# Changing a nanobody against a MarR-type protein

The target is an HTH marR-type domain-containing protein from Gammaproteobacteria.

Target sequence: MTSFAEIEKQLTAFSQRHPEYSLSEALLVRLIRMLDKLMADNAHQQLRKYGLSLSEYNTLTMLEGSEDGLTVSEVVALTGEKPSNITRVTDQLFAKGLLERRISAQDRRVWLLSLNEQGRALLKELLPDISNQLRSIFAGVEQSQRDTLETSLKLLLASVSKEVE

Starting nanobody (both chains numbered sequentially): QVQLQESGGGLVQAGGSLRLSCAASGSSFREGSAGWYRQAPGKQRELLASIIMERIIIYADSVKDRFTISRDNAKNTVYLQINSLKPEDTAVYYCNSNGESDDGDYGSYWGQGTQVTVSS

Computed backbone of the complex, before any changes:
Amino acid sequence: MTSFAEIEKQLTAFSQRHPEYSLSEALLVRLIRMLDKLMADNAHQQLRKYGLSLSEYNTLTMLEGSEDGLTVSEVVALTGEKPSNITRVTDQLFAKGLLERRISAQDRRVWLLSLNEQGRALLKELLPDISNQLRSIFAGVEQSQRDTLETSLKLLLASVSKEVE
Amino acid sequence: QVQLQESGGGLVQAGGSLRLSCAASGSSFREGSAGWYRQAPGKQRELLASIIMERIIIYADSVKDRFTISRDNAKNTVYLQINSLKPEDTAVYYCNSNGESDDGDYGSYWGQGTQVTVSS
């Protein structure tokens, strides 16, 4: 991974040749993209010993929160992932023996997904590791800085969401 | 068409050991998850030990030091070694398999159970 200092140097040189370039905003976009990649890479490293992808982990956590199970559409809505990816991920979790499937009592054309006991047991084993790693990642960022960061990211998220509508 | 057959139960004195076996047909223990459960009279079925995929092994806290789950892929068989048995271990022991069958169906499959009785 190229360091941010090197990226900053390159974009600064570019902005000197192109005065209309929005350097400050561009650097923030690069930081967000680098953080997204590095945090995803870290999560994959933590999940590797459990044989799980990040998408599988996120799906398991959504299903754990449900007493009656969720449809694939509900999992899509809760994870924000593409429907085809959720179908693939849920098939993979079935193959791993972590989910169960049943037909809805309310609509026999609808499948409900839920964790089985092995899936719940696996989550119980892995959650302390994930939580400890997140605490480690944020250890150098004080609570007041986290609150400011959260507020700023929510404002940016709202702004970008309007632009993509 | 998935069938699980438990064996190895019986009567044993406190402090003794048994090795339970579960042989599968119509699916493979190599993939998915396999587990051992028990159910004592008047109680709910409880998970004792599980092998998930090839390498992840999980035990219930109550049996962690005394029970060992293992798998023989060549025999398509899962074992539960149960040591230092106590009268409170008396129950029907069930094998469970979760995952894809040879026919491609995803499901949860159970054996008929084997009785373990521990005398004082």

All structures and outcomes here are predictions from a model, and none has been checked by experiment.

## E54G and Y106L

The binder's E54, in CDR2, had no steady target contact, while Y106, in CDR3, rested on the target's F94 and A95.

The mutant ranked far better and became the current lead. L106 covered the same patch, and G54 stayed clear of the target. Binder S33 gained a backbone hydrogen bond with target K96, while binder Y37 and N96 lost their bonds to target Q118. Glycine may have relaxed CDR2, but neither change was tested alone.

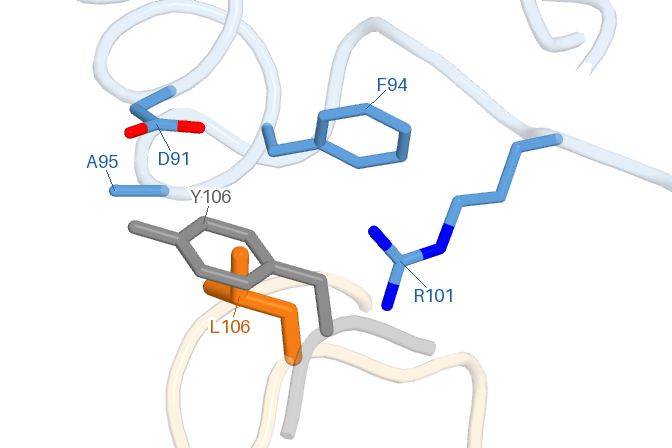
Y106L beside target F94 and A95, with the old side chain gray, the new one orange and target residues blue. Here and below, any dashes link polar atoms that lie close in one sampled model; the text counts only contacts that most of the models share.

## G32A, R55N and I58K

In CDR1, G32 grazed the target's A95, K96 and G97. In CDR2, R55 hydrogen-bonded to the backbone of target K49, and I58 lay against target A121, L122 and E125.

These changes were predicted to be highly damaging, leaving no reliable binding position. Despite the nearby glutamate, lysine may have suited the partly nonpolar patch poorly.

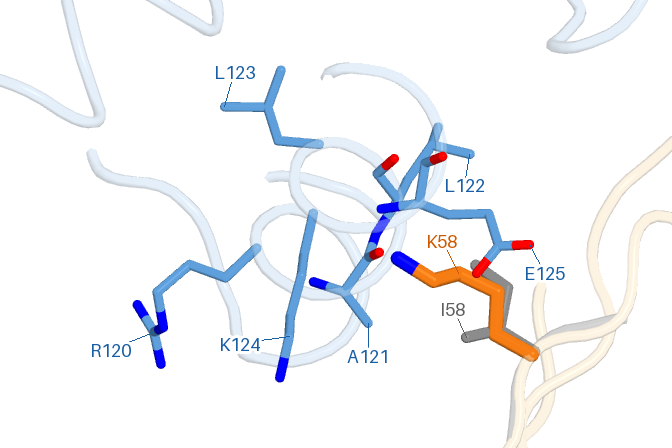
I58K, overlaid on the lead's pose, near target A121, L122 and E125.

## R55V and L106Y

R55 bonded to the target's K49 backbone, and L106 covered target F94 and A95.

This pair ranked worse and was dropped. Y106 kept the same contacts and binder I56 reached target L122, but V55 found no steady partner. Losing the hydrogen bond without a replacement may have been the cost.

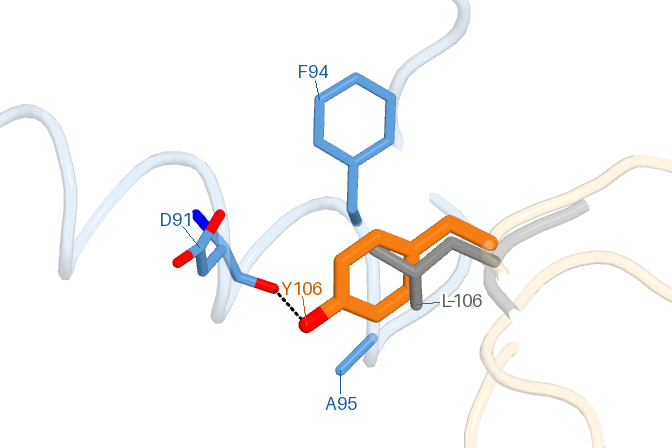
L106Y next to target F94 and A95.

## R55G, N96S, N98D and L106W

R55 and L106 held those same contacts. In CDR3, N96 brushed target Q118, while N98 leaned on target G97 and hydrogen-bonded to Q118.

The mutant ranked far worse and could not be placed with confidence. Removing arginine's bond, charging position 98 or enlarging position 106 could each have contributed.

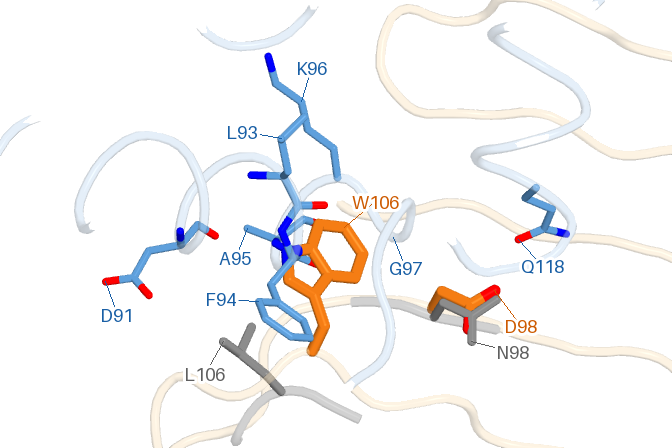
L106W and N98D, overlaid on the lead's pose, near target F94, G97 and Q118.

## A34H, G35H and L106I

The backbone of CDR1's A34 hydrogen-bonded to target Q118, which G35 only skimmed. L106 sat on target F94 and A95.

Binding was predicted to weaken sharply, and no dependable complex emerged. The histidines probably demanded more room than the small residues had left.

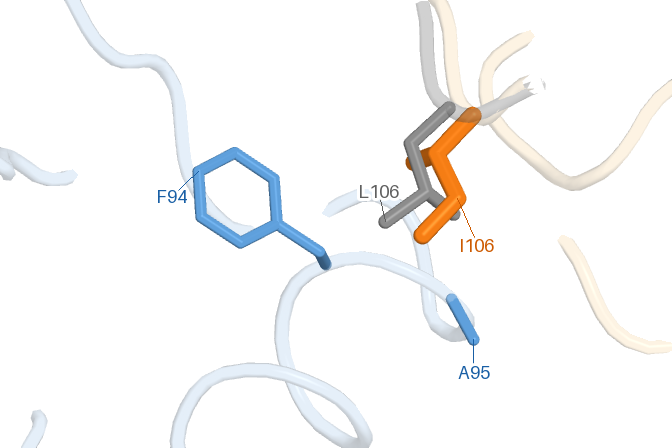
L106I, overlaid on the lead's pose, beside target F94 and A95.

## A34P, I52L, I56D and N96Y

A34 bonded to target Q118, and N96 grazed it. In CDR2, I52 contacted the target's L98, Q118 and L122, and I56 its Y50.

The set was predicted to be very harmful, with the binder's placement uncertain. Proline lacks a backbone NH, and aspartate is a poor partner for an aromatic face, so there were several plausible causes.

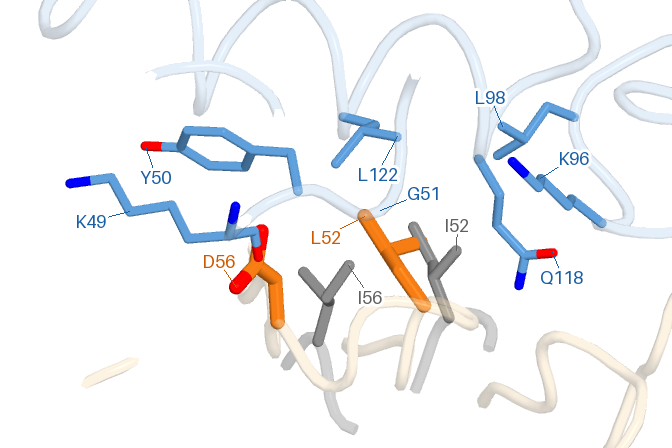
I52L and I56D, overlaid on the lead's pose, near target Y50, L98 and L122.

## S33M and I56N

CDR1's S33 nestled against the target's G97 and Q118, hydrogen-bonding to Q118 and the backbones of K96 and G97. I56 rested on target Y50.

This mutant ranked far worse and bound in a different pose in the model. M33 met target L98 and Q118 without serine's bonds, while N56 only grazed target A121 and E125. Losing both a compact polar anchor and a nonpolar contact likely displaced the binder.

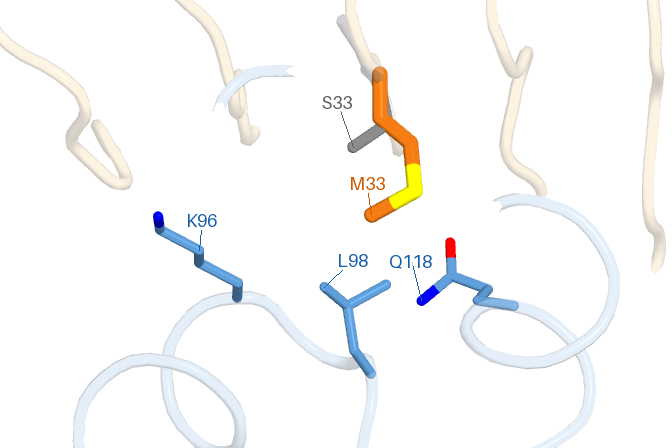
S33M near target K96, L98 and Q118, with the old binder overlaid on the new pose.

## S33T and G99I

S33 held its hydrogen bond network, and CDR3's G99 lightly touched the target's F94, A95 and G97.

The pair was predicted to weaken binding greatly, and no pose was trustworthy. Threonine keeps the hydroxyl, but both replacements branch close to the backbone and may have crowded the target's G97 loop.

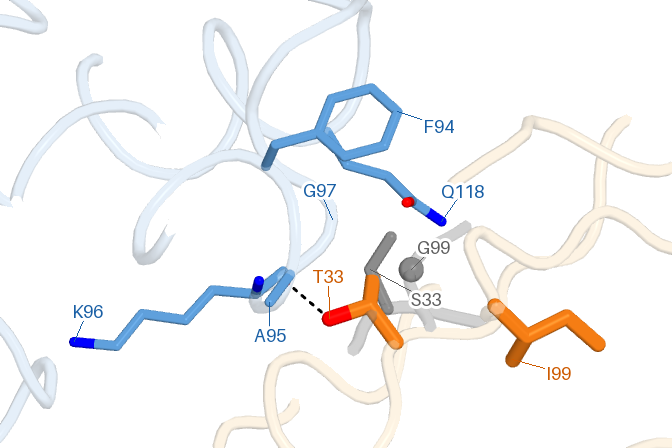
S33T and G99I around target A95, G97 and Q118.

## I58L, E100Y and L106Y

I58 lay on the target's A121, L122 and E125. CDR3's E100 just reached target A95, and L106 covered target F94 and A95.

The combination was predicted to be advantageous and became the current lead. L58 kept isoleucine's contacts, and Y100 took over the F94–A95 patch. Y106 now met target F94 and L99, hydrogen-bonding to the backbone of L99 in a strand. Tyrosine had not made that bond earlier, suggesting that Y100 helped reposition it.

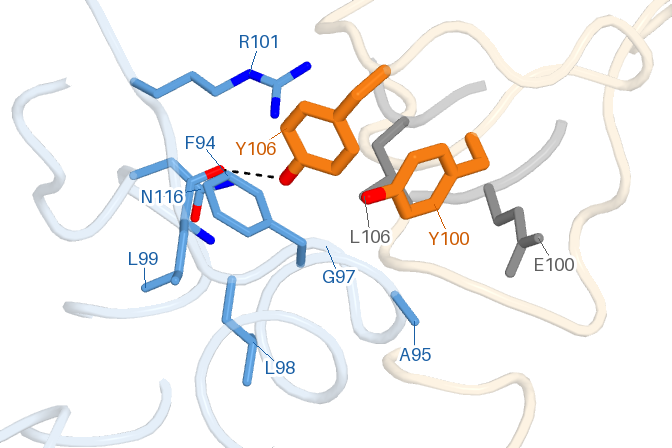
L106Y and E100Y beside target F94, A95 and L99.

## I52D and Y106F

I52 pressed against the target's L98 and L122, while Y106 touched target F94 and bonded to L99.

The mutant ranked far below the current lead, with no convincing placement. Aspartate brought charge to a leucine surface, and phenylalanine lacked the bonding hydroxyl; either could have mattered.

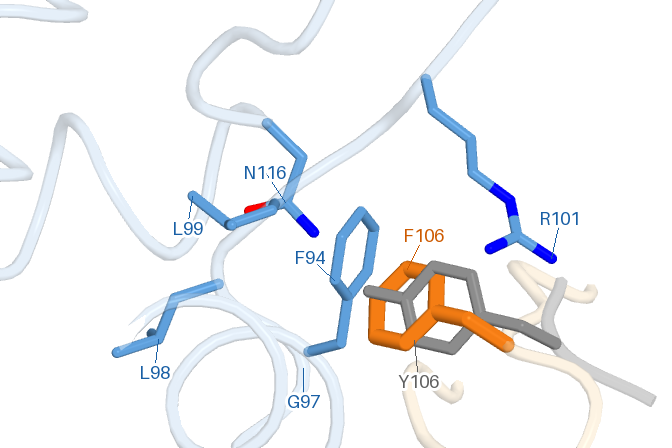
Y106F, overlaid on the lead's pose, near target F94 and L99.

## S33R, G35A, G99L and Y106F

S33 bonded to the target's K96 and G97 backbones, and Y106 to that of L99. G35 skimmed target Q118, and G99 target F94 and G97.

Together the changes were predicted to be severely damaging, and the pose was unresolved. Enlarging three small residues probably crowded the interface, on top of losing tyrosine's hydroxyl.

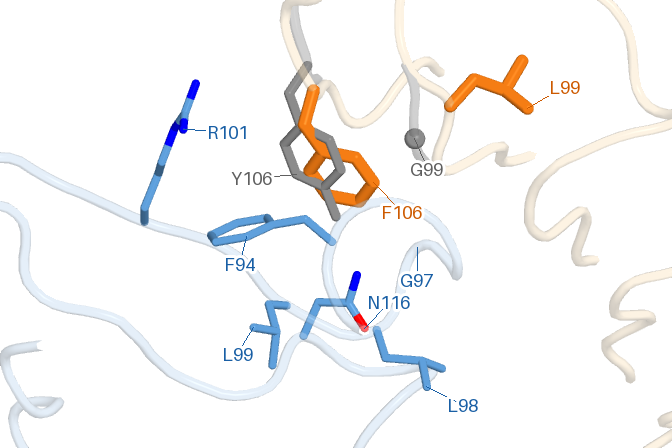
Y106F and G99L, overlaid on the lead's pose, near target F94, G97 and L99.

## A34V, R55V, I56P and I57K

A34 now only grazed target Q118, and R55 target G51. I56 rested on target Y50, while I57 had no steady contact.

This mutant ranked better and became the current lead. V55 settled on target L122, and P56 on target K49 and Y50. V34 still grazed Q118, and K57 stayed free. Binder I52 exchanged target L122 for K96, and binder M53 picked up target A95 as Y100 left it.

Proline may have shaped CDR2 to give valine the partner it lacked before. Arginine also no longer had a hydrogen bond to lose.

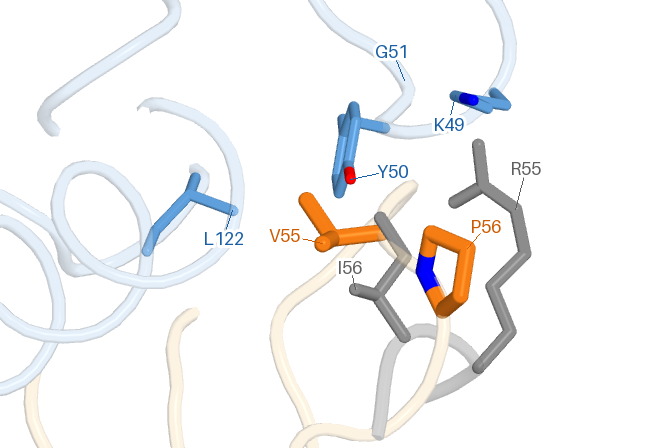
I56P and R55V beside target K49, Y50 and L122.

## I52Q, G54Y, L58M and Y106V

I52 contacted the target's K96 and L98, G54 brushed its Y50 and G51, and L58 covered its A121, L122 and E125. Y106 bonded to target L99.

Predicted binding weakened markedly, with no reliable pose. Glutamine made a nonpolar contact polar, tyrosine may have strained CDR2, and valine could not replace Y106's bond.

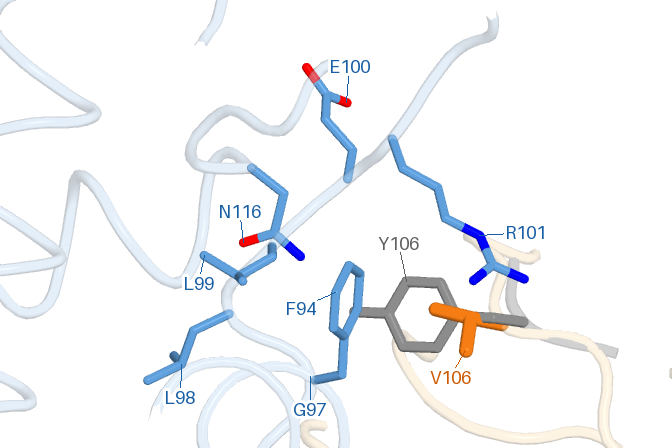
Y106V, overlaid on the lead's pose, near target F94 and L99.

## V34Y, S50L and Y106L

V34 skimmed target Q118, to which CDR2's S50 hydrogen-bonded. Y106 lay on target F94 and L99.

The mutant ranked far worse and could not be positioned confidently. Leucine had served at 106 before, but here it removed a hydrogen bond, as did S50L. Y34 may also have crowded target Q118.

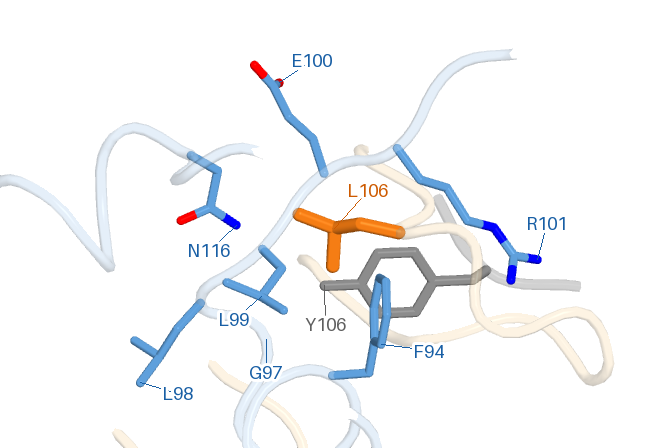
Y106L, overlaid on the lead's pose, near target F94 and L99.

## S33A, S50T and N98E

S33 bonded to the target's K96 and G97 backbones, S50 bonded to its Q118, and N98 leaned on its G97.

These changes were predicted to be very harmful, leaving the complex uncertain. Alanine removed a hydroxyl, and glutamate may have been repelled by target E117.

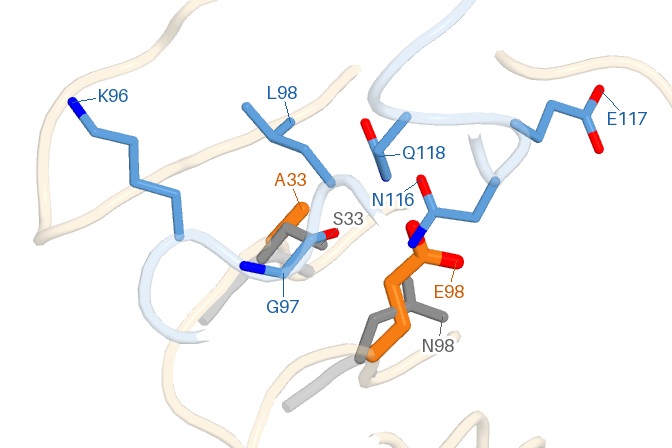
N98E and S33A, overlaid on the lead's pose, near target G97, E117 and Q118.

## N98S, Y100A and Y106W

N98 touched target G97, and both tyrosines contacted target F94, with Y106 also bonding to L99.

The mutant ranked far worse, without a credible pose. Alanine gave up an aromatic contact, and tryptophan probably could not reproduce tyrosine's bonding geometry.

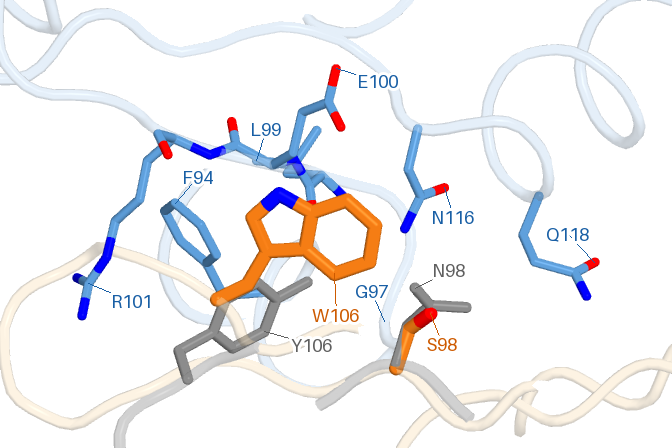
Y106W and N98S, overlaid on the lead's pose, near target F94, G97 and L99.

## I52E, L58R and Y106F

I52 rested on target K96 and L98, L58 on the target helix around L122, and Y106 on target F94 and L99.

Binding was predicted to weaken greatly, and placement was unreliable. Target K96 and E125 offered opposite charges, but these apparently did not compensate for losing nonpolar side chains and a hydroxyl.

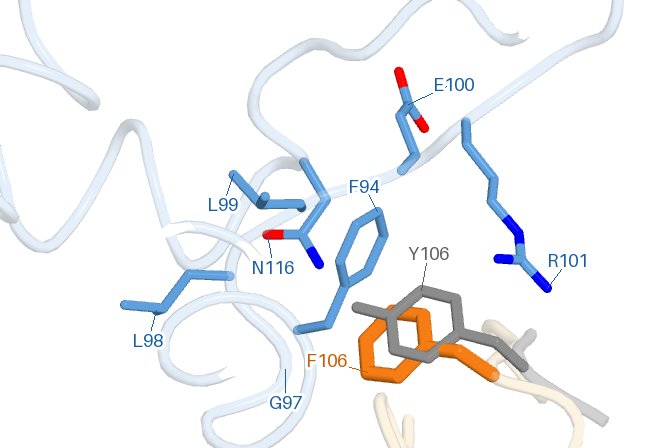
Y106F, overlaid on the lead's pose, beside target F94 and L99.

## What this target wants

The best design carried A34V, E54G, R55V, I56P, I57K, I58L and E100Y, with tyrosine restored at 106. It ranked far better than the start, with a confidently predicted interface.

Final sequence: QVQLQESGGGLVQAGGSLRLSCAASGSSFREGSVGWYRQAPGKQRELLASIIMGVPKLYADSVKDRFTISRDNAKNTVYLQINSLKPEDTAVYYCNSNGYSDDGDYGSYWGQGTQVTVSS

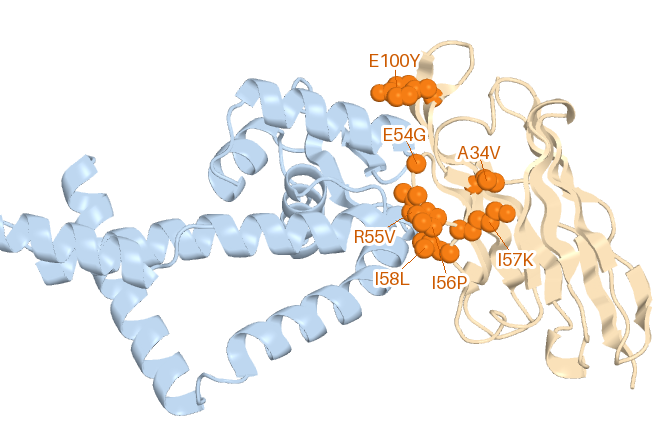
The final complex, with the target pale blue, the binder pale orange and side chains that differ from the start as orange spheres.

The predictions favor compact residues around the target's A95–G97 turn: binder G32 and S33 for backbone hydrogen bonds, and N98 for close contact. Binder S50 bonds to target Q118, while framework Y37 and R45 meet target E117, the arginine through a salt bridge.

In CDR2, they favor nonpolar side chains: I52 and M53 over target A95, K96 and L98, P56 against target K49 and Y50, and V55 and L58 on target L122. In CDR3, they favor paired tyrosines at 100 and 106 on target F94, with Y106 bonding to the target's L99 backbone.

They disfavor replacing binder S33, enlarging G35 or G99, adding charge at 52, 56, 58 or 98, and removing Y106's hydroxyl once its bond has formed. Every mutant combined changes, so these preferences for individual positions remain inferences.